The target is a bacterial methyltransferase, or possibly one domain of it.

Target sequence: MVHRKNLPKTASVAQDEGKGRLNAPSAERNMPAILSLVKRFAPHRGWALEIASGTGQHIVSLAAAVPELIWQPSDVDPSRLKSIKIWINEKKRDNVEPPILLDATETGWSKVNNQYDLIFVSNLLHLVSREEAEILITEISRALAPDGMAILYGPFKRQGELSSQGDIDFHQSIIEADPALGYKNDADILGLFAQRGLMHKQTENMPANNLSFVFQKN

Starting minibinder: MATIEEIAEAFVEPAIELIEELGYGEYGLDDPESLEEAADIFEEYLEEEYGDEEIEELEEFEELSEEDRRRILRRALMRAQLELERR

The predicted pose of the binder on its target:
Amino acid sequence: MVHRKNLPKTASVAQDEGKGRLNAPSAERNMPAILSLVKRFAPHRGWALEIASGTGQHIVSLAAAVPELIWQPSDVDPSRLKSIKIWINEKKRDNVEPPILLDATETGWSKVNNQYDLIFVSNLLHLVSREEAEILITEISRALAPDGMAILYGPFKRQGELSSQGDIDFHQSIIEADPALGYKNDADILGLFAQRGLMHKQTENMPANNLSFVFQKN
Amino acid sequence: MATIEEIAEAFVEPAIELIEELGYGEYGLDDPESLEEAADIFEEYLEEEYGDEEIEELEEFEELSEEDRRRILRRALMRAQLELERR
């Protein structure tokens, strides 16, 4: 028996564009909302960290949209760092630093990676444990420069509730795979940042039932 | 008759194969729509790569309601993607 492991034609278009540059349809879908959000709150100068940059699609667009900042992409996965580098090079972004290998849920990274005027993270919090989320938020709070902004974007519960059947199914799939993970509640995010002394600036409803949060360190 | 959970477990290794071929890493983990897109790709993969084989779980899967088939695909993909992250 010959077991062929050929990808469907649609699969190859959806993921690998041929030289290690990865393309995620979710990043294409949420790009306009993310760009609008970040442009409203980004400082006029300084350094920005993107946590969990993924494919690199957001960082190159953010850097074009907010050219006054120097952008630092990061991810925990070396294959993602390769994709990020390719995106930067192909888009000719000169205000984007080479990506760094960073596990943002590991205690202590802010000791080396700090003094950011903006820290941005999208689509991560449902994929970490409660304990990892606390570490992440603690390290973000420490890594921000004075007056620095933290912006979070992604799927969250609202007042303990999941907003749609799609969110229910997605959350259920996550917790069935690992019961320590799953959607975090909006109030819990607010509380974690407040405990670290950051001022809540905004919570905003985003397309596709996502939320954004904006906090400022003072 | 296998349960949804038993069929999904049988599909985890095929899901890992798909994800490794695609380089998907965390592809279907961003949001609900991403997981549904991955499930569409996975269902096609199962038919193309395993459709000519006499696999009991695939035969039982094909007899389920659309709702149950989608649940199986999502569960297997989520399990596979999270397992790959831990390796």

All structures and binding outcomes here were computed, and none was measured.

## Candidate 1: Asp30 to Ile

Asp30, in a binder loop, hydrogen-bonded to the target's Ser26, lay against Asn123 and made a backbone hydrogen bond to His126. With Ile there, estimated affinity fell far below that of the starting design, which remained the working design. The variant could not be placed reliably. Ile cannot make a side-chain hydrogen bond, which may have mattered in this version of the loop.

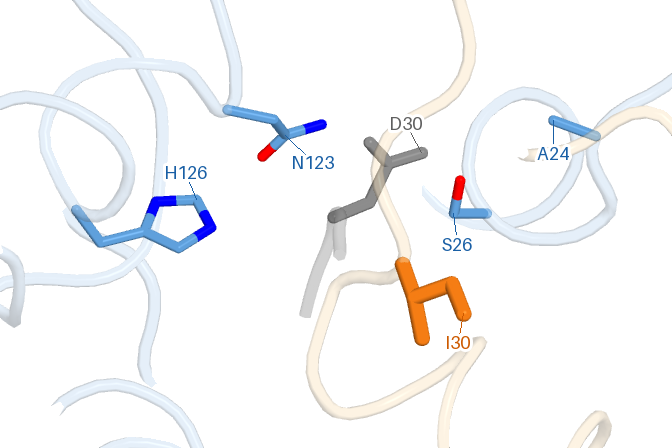
Asp30 to Ile, overlaid on the earlier pose near the target's Ser26, Asn123 and His126, with the old side chain gray, the new one orange and target residues blue. These views use one predicted model apiece and draw its polar contacts as dashes; some don't hold up in repeat predictions, and the text doesn't count them.

## Candidate 2: Met78 to Phe

Met78, on the binder's fourth helix, rested against the target's Phe170, Ser173, Ile174 and Ala177. Phe reduced predicted binding and was dropped. The ring reached the target's Leu127 but left Ser173, and the salt bridge from binder Arg74 to target Asp169 disappeared. Flexible Met probably fits this helical surface better than a rigid ring.

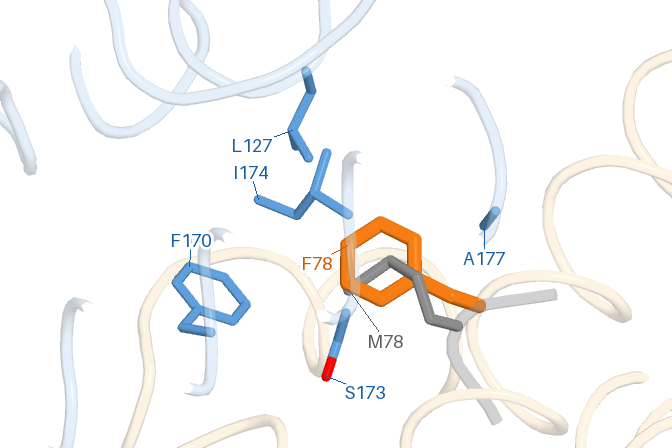
Met78 to Phe beside the target's Leu127, Phe170, Ser173, Ile174 and Ala177.

## Candidate 3: Tyr24 to Glu and Met78 to Phe

The binder's loop residue Tyr24 only grazed the target's Ala14, while Met78 sat against the Phe170 helix. The pair made for a worse predicted binder and was set aside. Glu24 hydrogen-bonded to the target's Ser79 and Arg80 but approached the like-charged Asp77, and Phe78 behaved as before. Those new bonds evidently did not offset the ring's cost.

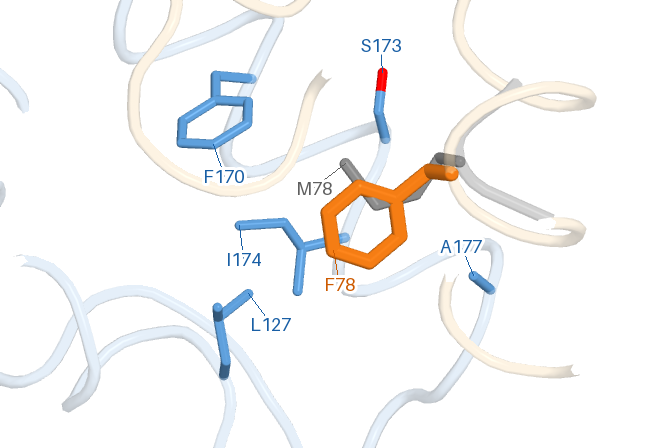
Met78 to Phe in the double mutant, with the target's Leu127, Phe170 and Ile174.

## Candidate 4: Gly23 to Tyr

Gly23, in the same binder loop, brushed the target's Gln15 and Leu22. Of the working design and this variant, the working design was by far the better predicted binder. No dependable complex emerged. The loop may need glycine's backbone freedom, or lack room for a ring.

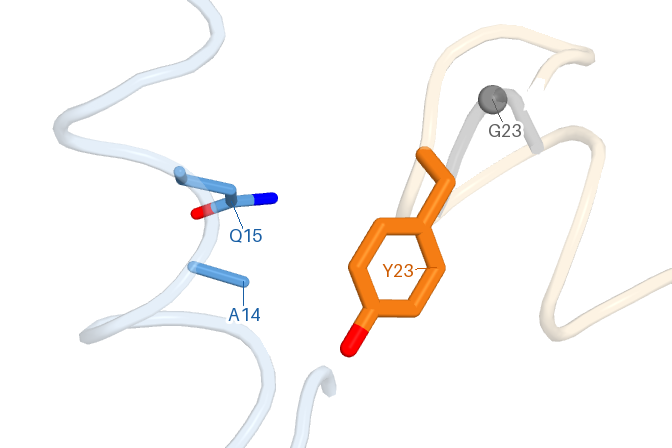
Gly23 to Tyr near the target's Ala14 and Gln15.

## Candidate 5: Arg86 to Glu

Arg86, at the end of the binder's fourth helix, formed a salt bridge with the target's Asp178. The variant's estimated affinity was lower, so Arg stayed. Glu86 found no lasting partner, the binder shifted, and its Glu26 moved from the target's Arg80 toward Asp77. Reversing the charge probably released an anchor at the interface's edge.

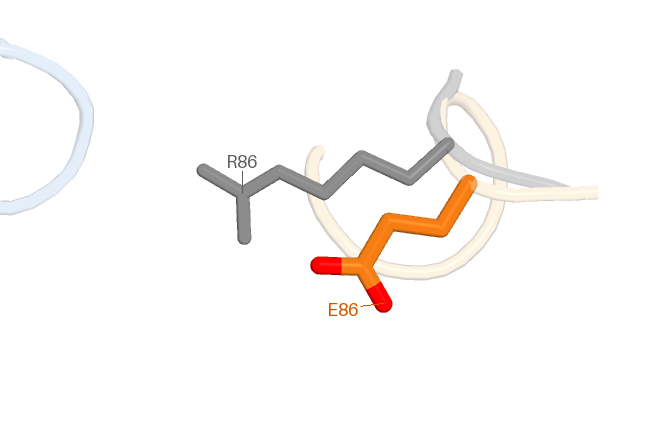
Arg86 to Glu, with the old binder overlaid on the new pose and no target residue close enough to draw.

## Candidate 6: Leu29 to Ile and Asp30 to Ile

Both binder loop residues made backbone hydrogen bonds to the target's His126, with Leu29 also touching Leu127 and Asp30 touching Ser26 and Asn123. The mutations sharply reduced predicted binding and were discarded. The binder moved, and although Ile30 held Asn123 and His126, Ile29 lost its hydrogen bond and only skimmed Leu127. Adjacent beta-branched residues may strain the loop, but Ile30 had already fared badly alone.

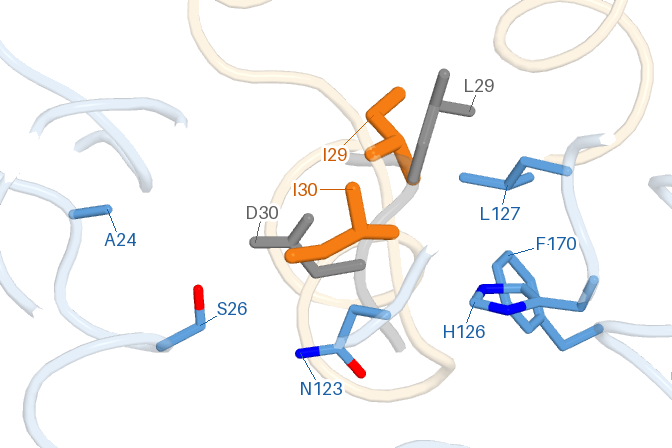
Leu29 to Ile and Asp30 to Ile near the target's Ser26, Asn123, His126 and Leu127.

## Candidate 7: Glu26 to Ala

Glu26, in the binder loop, lay against the target's Arg80 and formed a salt bridge with it. Ala made for a better predicted binder, and this became the working design. Ala26 hardly reached Arg80, so the contacts do not explain the gain. An exposed salt bridge can be worth little, and removing a charge near the target's Asp77 may have helped.

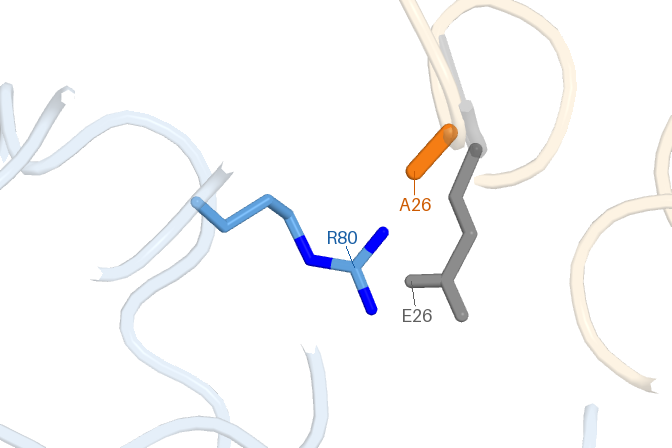
Glu26 to Ala beside the target's Arg80.

## Candidate 8: Ile41 to Glu and Met78 to Phe

Ile41, on the binder's second helix, touched the target's Pro8, and Met78 lay along the Phe170 helix. The working design was predicted to be much the better of the two and was kept. Glu41 retained Pro8 and hydrogen-bonded to the target's Thr10 and Ser12, Phe78 again traded Ser173 for Leu127, and the binder shifted. A charge at a nonpolar contact may have added to the ring's penalty.

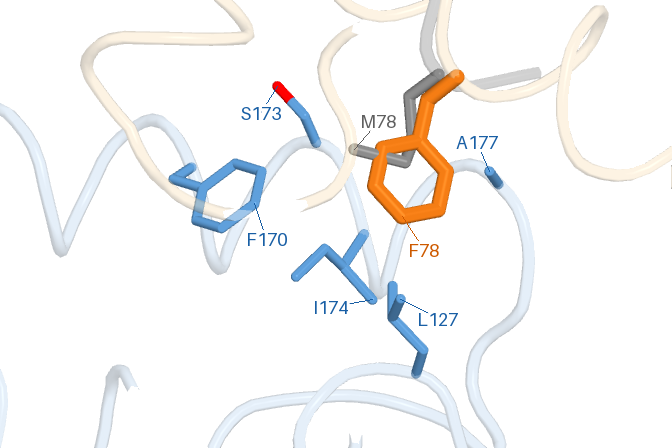
Met78 to Phe in this variant, among the target's Leu127, Phe170, Ile174 and Ala177.

## Candidate 9: Arg74 to Lys

Arg74, on the binder's fourth helix, leaned on the target's Asp169 in a salt bridge. Estimated affinity was lower with Lys, which was not retained. Lys74 came only faintly into contact with Asp169 and Ser173. Charge alone seemed insufficient, perhaps because Lys lacks arginine's reach and broad guanidinium group.

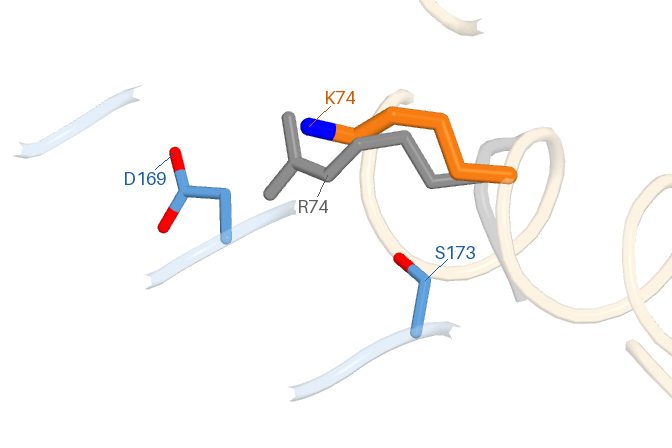
Arg74 to Lys near the target's Asp169 and Ser173.

## Candidate 10: Glu21 to Tyr and Asp31 to Gly

Glu21, on the binder's first helix, touched the target's Leu7, and the binder's loop residue Asp31 paired with the target's Arg29. Together the mutations greatly reduced predicted binding and were dropped. The variant had no well-defined placement. Gly removes a charge and could loosen the loop, but its effect cannot be separated from that of Tyr.

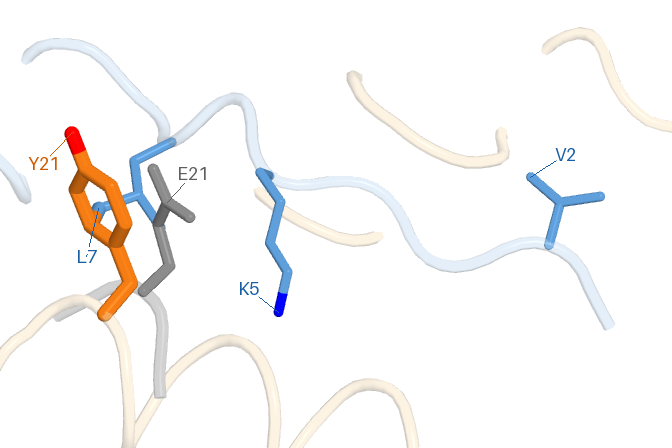
Glu21 to Tyr near the target's Val2, Lys5 and Leu7.

## Candidate 11: Tyr24 to Gln and Glu33 to Val

In the working design, the Tyr24 ring lay against the target's Pro25, while Glu33, on the binder's second helix, formed a salt bridge with the target's Arg29. The pair made for a far worse predicted binder and went no further. Its position on the target was uncertain. Losing either the ring or the acid could have been responsible.

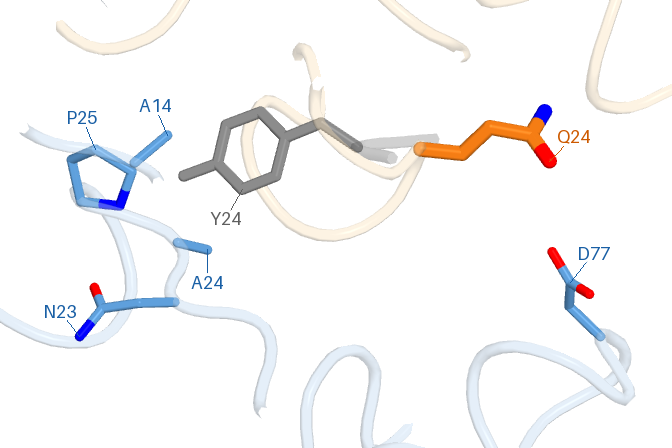
Tyr24 to Gln near the target's Ala14, Ala24, Pro25 and Asp77.

## Candidate 12: Pro32 to Tyr

Pro32, at the start of the binder's second helix, nestled against the target's Gly166, Asp167 and Phe170. The prediction strongly favored the working design over this variant, so Pro stayed. Tyr32 touched the same residues, but binder Met78 lost the target's Ile174. Compact, rigid proline may both start the helix and allow a close approach here.

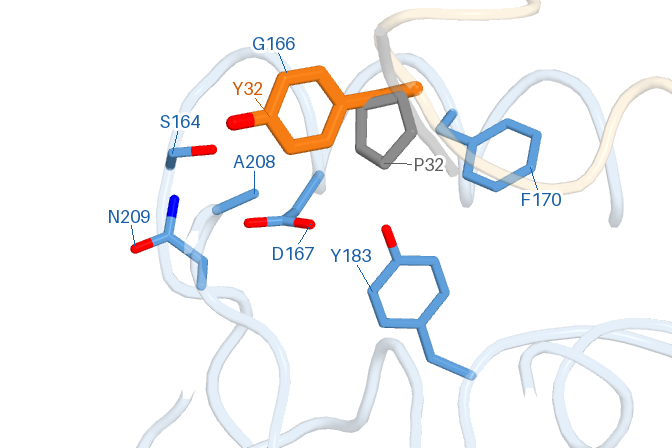
Pro32 to Tyr beside the target's Gly166, Asp167 and Phe170.

## Candidate 13: Ser34 to Glu and Arg86 to Tyr

Ser34, on the binder's second helix, hydrogen-bonded to the target's Arg29, and Arg86 paired with the target's Asp178. The variant's estimated affinity was lower, and neither mutation was kept. Glu34 bridged to Arg29 and hydrogen-bonded to the target's Ser26, which lost its bond to binder Asp30. Tyr86 made no stable contact. Losing Arg86 fits the earlier result, though Glu34 may have contributed.

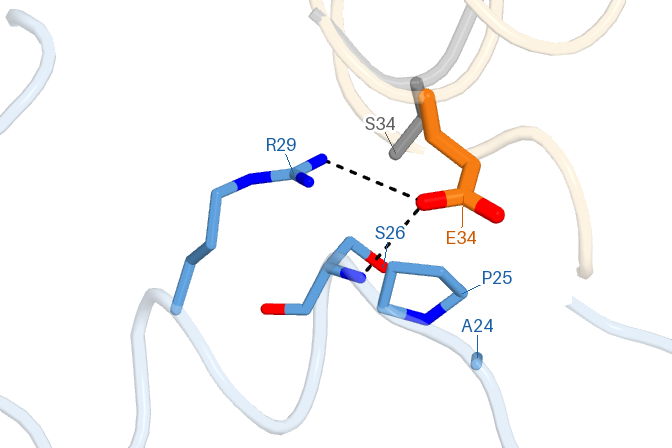
Ser34 to Glu near the target's Pro25, Ser26 and Arg29.

## Candidate 14: Glu21 to Arg

Glu21 rested on Leu7, near the target's N-terminus. Arg did essentially nothing to predicted binding, and the working design stood. Arg21 kept Leu7 and hydrogen-bonded to the backbone of the target's Lys5, while binder Arg74 lost its salt bridge. Both side chains offer an aliphatic stem, which probably matters more here than charge.

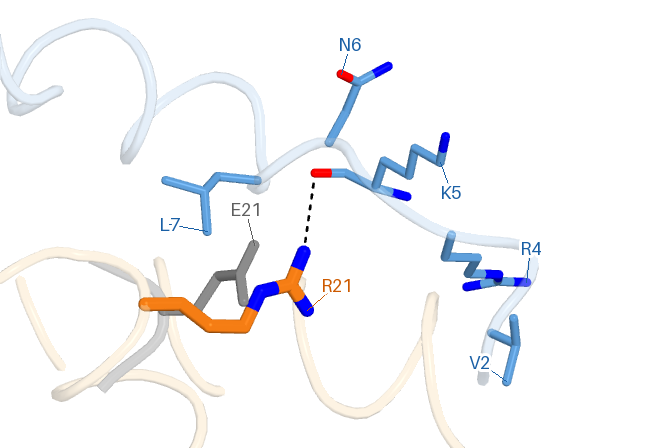
Glu21 to Arg beside the target's Lys5, Asn6 and Leu7.

## Candidate 15: Met78 to Tyr

Met78 still occupied the target surface formed by Phe170, Ser173, Ile174 and Ala177. Tyr made for a much worse predicted binder and was discarded. No trustworthy binding mode was found. Tyr adds a hydroxyl to the ring already tried here, and a largely nonpolar site would probably accommodate it poorly.

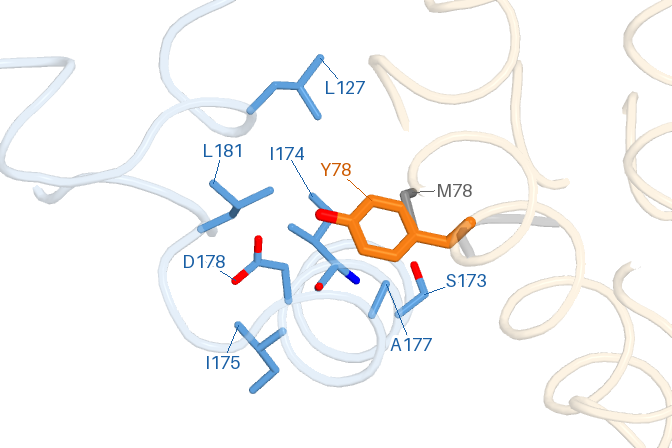
Met78 to Tyr, overlaid on the earlier pose near the target's Leu127, Ile174 and Ala177.

## Candidate 16: Asp30 to Ile and Leu35 to Met

Asp30 contacted the target's Ser26, Asn123 and His126, while Leu35, on the binder's second helix, touched the target's Phe170. Of the two designs, the variant was the better predicted binder, and it became the working design. Ile30 lay against Ser26 and Asn123 and kept the backbone bond to His126, and Met35 stayed on Phe170. Binder Asp31 and Ser34 lost their bonds to the target's Arg29.

Flexible Met35 may have let Ile30 settle where it previously could not. However, Met35 was never tried alone, and Ala26 was absent from the earlier Ile30 candidates, so the gain belongs to the combination.

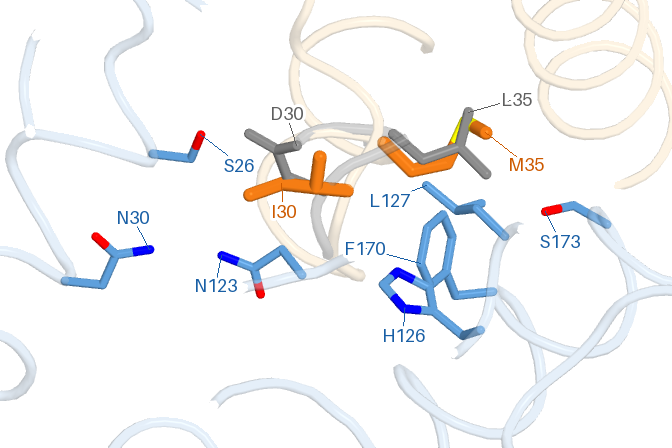
Asp30 to Ile and Leu35 to Met among the target's Ser26, Asn123, His126 and Phe170.

## Candidate 17: Asp31 to Phe and Glu49 to Asp

Asp31 now only grazed the target's Ser26, Arg29 and Phe170. Glu49, on the binder's second helix, touched the target's Lys5 and hydrogen-bonded to its Asn6 backbone. Estimated affinity dropped steeply, and the pair was set aside. The variant could not be positioned with confidence. Phe might crowd the loop, or the shorter Asp might fall short of Asn6.

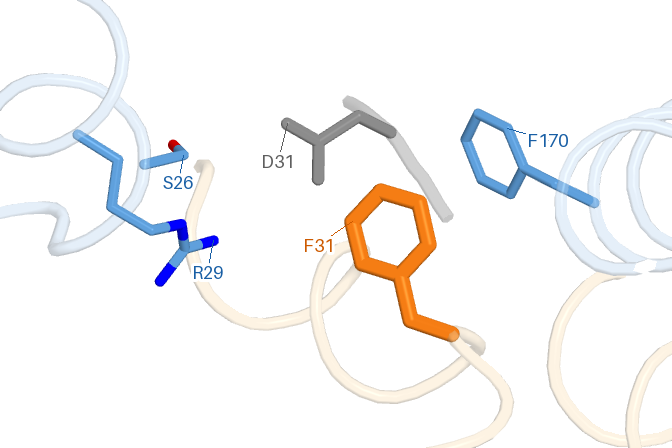
Asp31 to Phe, overlaid on the earlier pose near the target's Ser26, Arg29 and Phe170.

## Candidate 18: Arg74 to Leu

Arg74 still touched the target's Asp169, though no longer through a salt bridge. Leu reduced predicted binding, so Arg stayed. Leu74 also touched Asp169, while binder Ile30 moved from the target's Ser26 to Leu127. As with Lys, the result suggests that arginine's long reach and polar head suit this acidic neighbor.

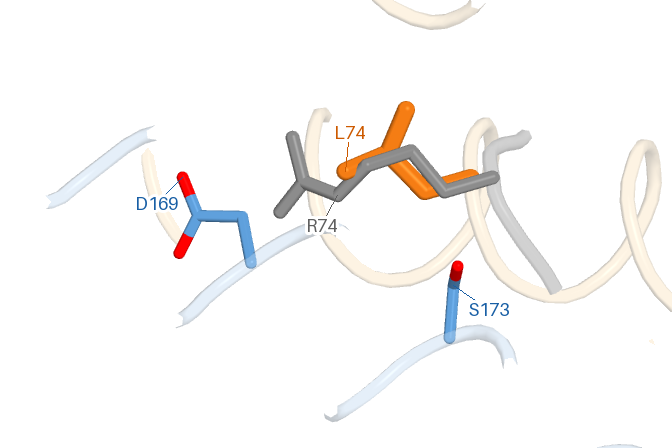
Arg74 to Leu near the target's Asp169 and Ser173.

## The final design and what the target favors

The best design was candidate 16, carrying Glu26 to Ala, Asp30 to Ile and Leu35 to Met. It was predicted to bind far better than the start, with a confidently modelled interface.

Final sequence: MATIEEIAEAFVEPAIELIEELGYGAYGLIDPESMEEAADIFEEYLEEEYGDEEIEELEEFEELSEEDRRRILRRALMRAQLELERR

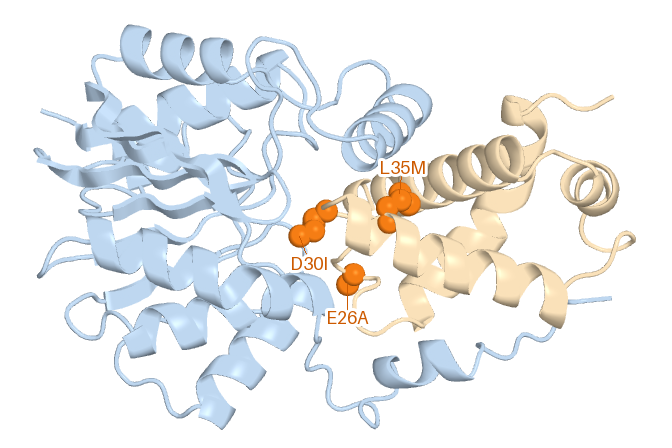
The final complex, with the target pale blue, the binder pale orange and the mutated side chains as orange spheres.

The predictions favor compact or flexible nonpolar side chains around the target's Phe170, supplied by the binder's Pro32, Met35 and Met78, with Leu82 extending the patch to the target's Ala177 and Leu181. In the binder loop they favor Gly23, a small residue at 26 and a backbone hydrogen bond from 30 to the target's His126. Ile suited position 30 only alongside Ala26 and Met35.

Around this core, they favor binder arginines at 74 and 86, facing the target's Asp169 and Asp178. The final model also paired binder Glu33 and Glu37 with the target's Arg29, and set binder Ile41 and Glu49 against the target's N-terminal stretch, although none of these was tested alone. Position 21 accepted a long side chain of either charge.

The predictions disfavor aromatic rings at binder positions 23, 32 and 78, and replacing Arg74 or Arg86. Both variants that replaced Asp31 also fared badly, though each carried another mutation. Added polar contacts were a poor guide, since several candidates gained them and lost predicted affinity, while both improvements gave up a salt bridge.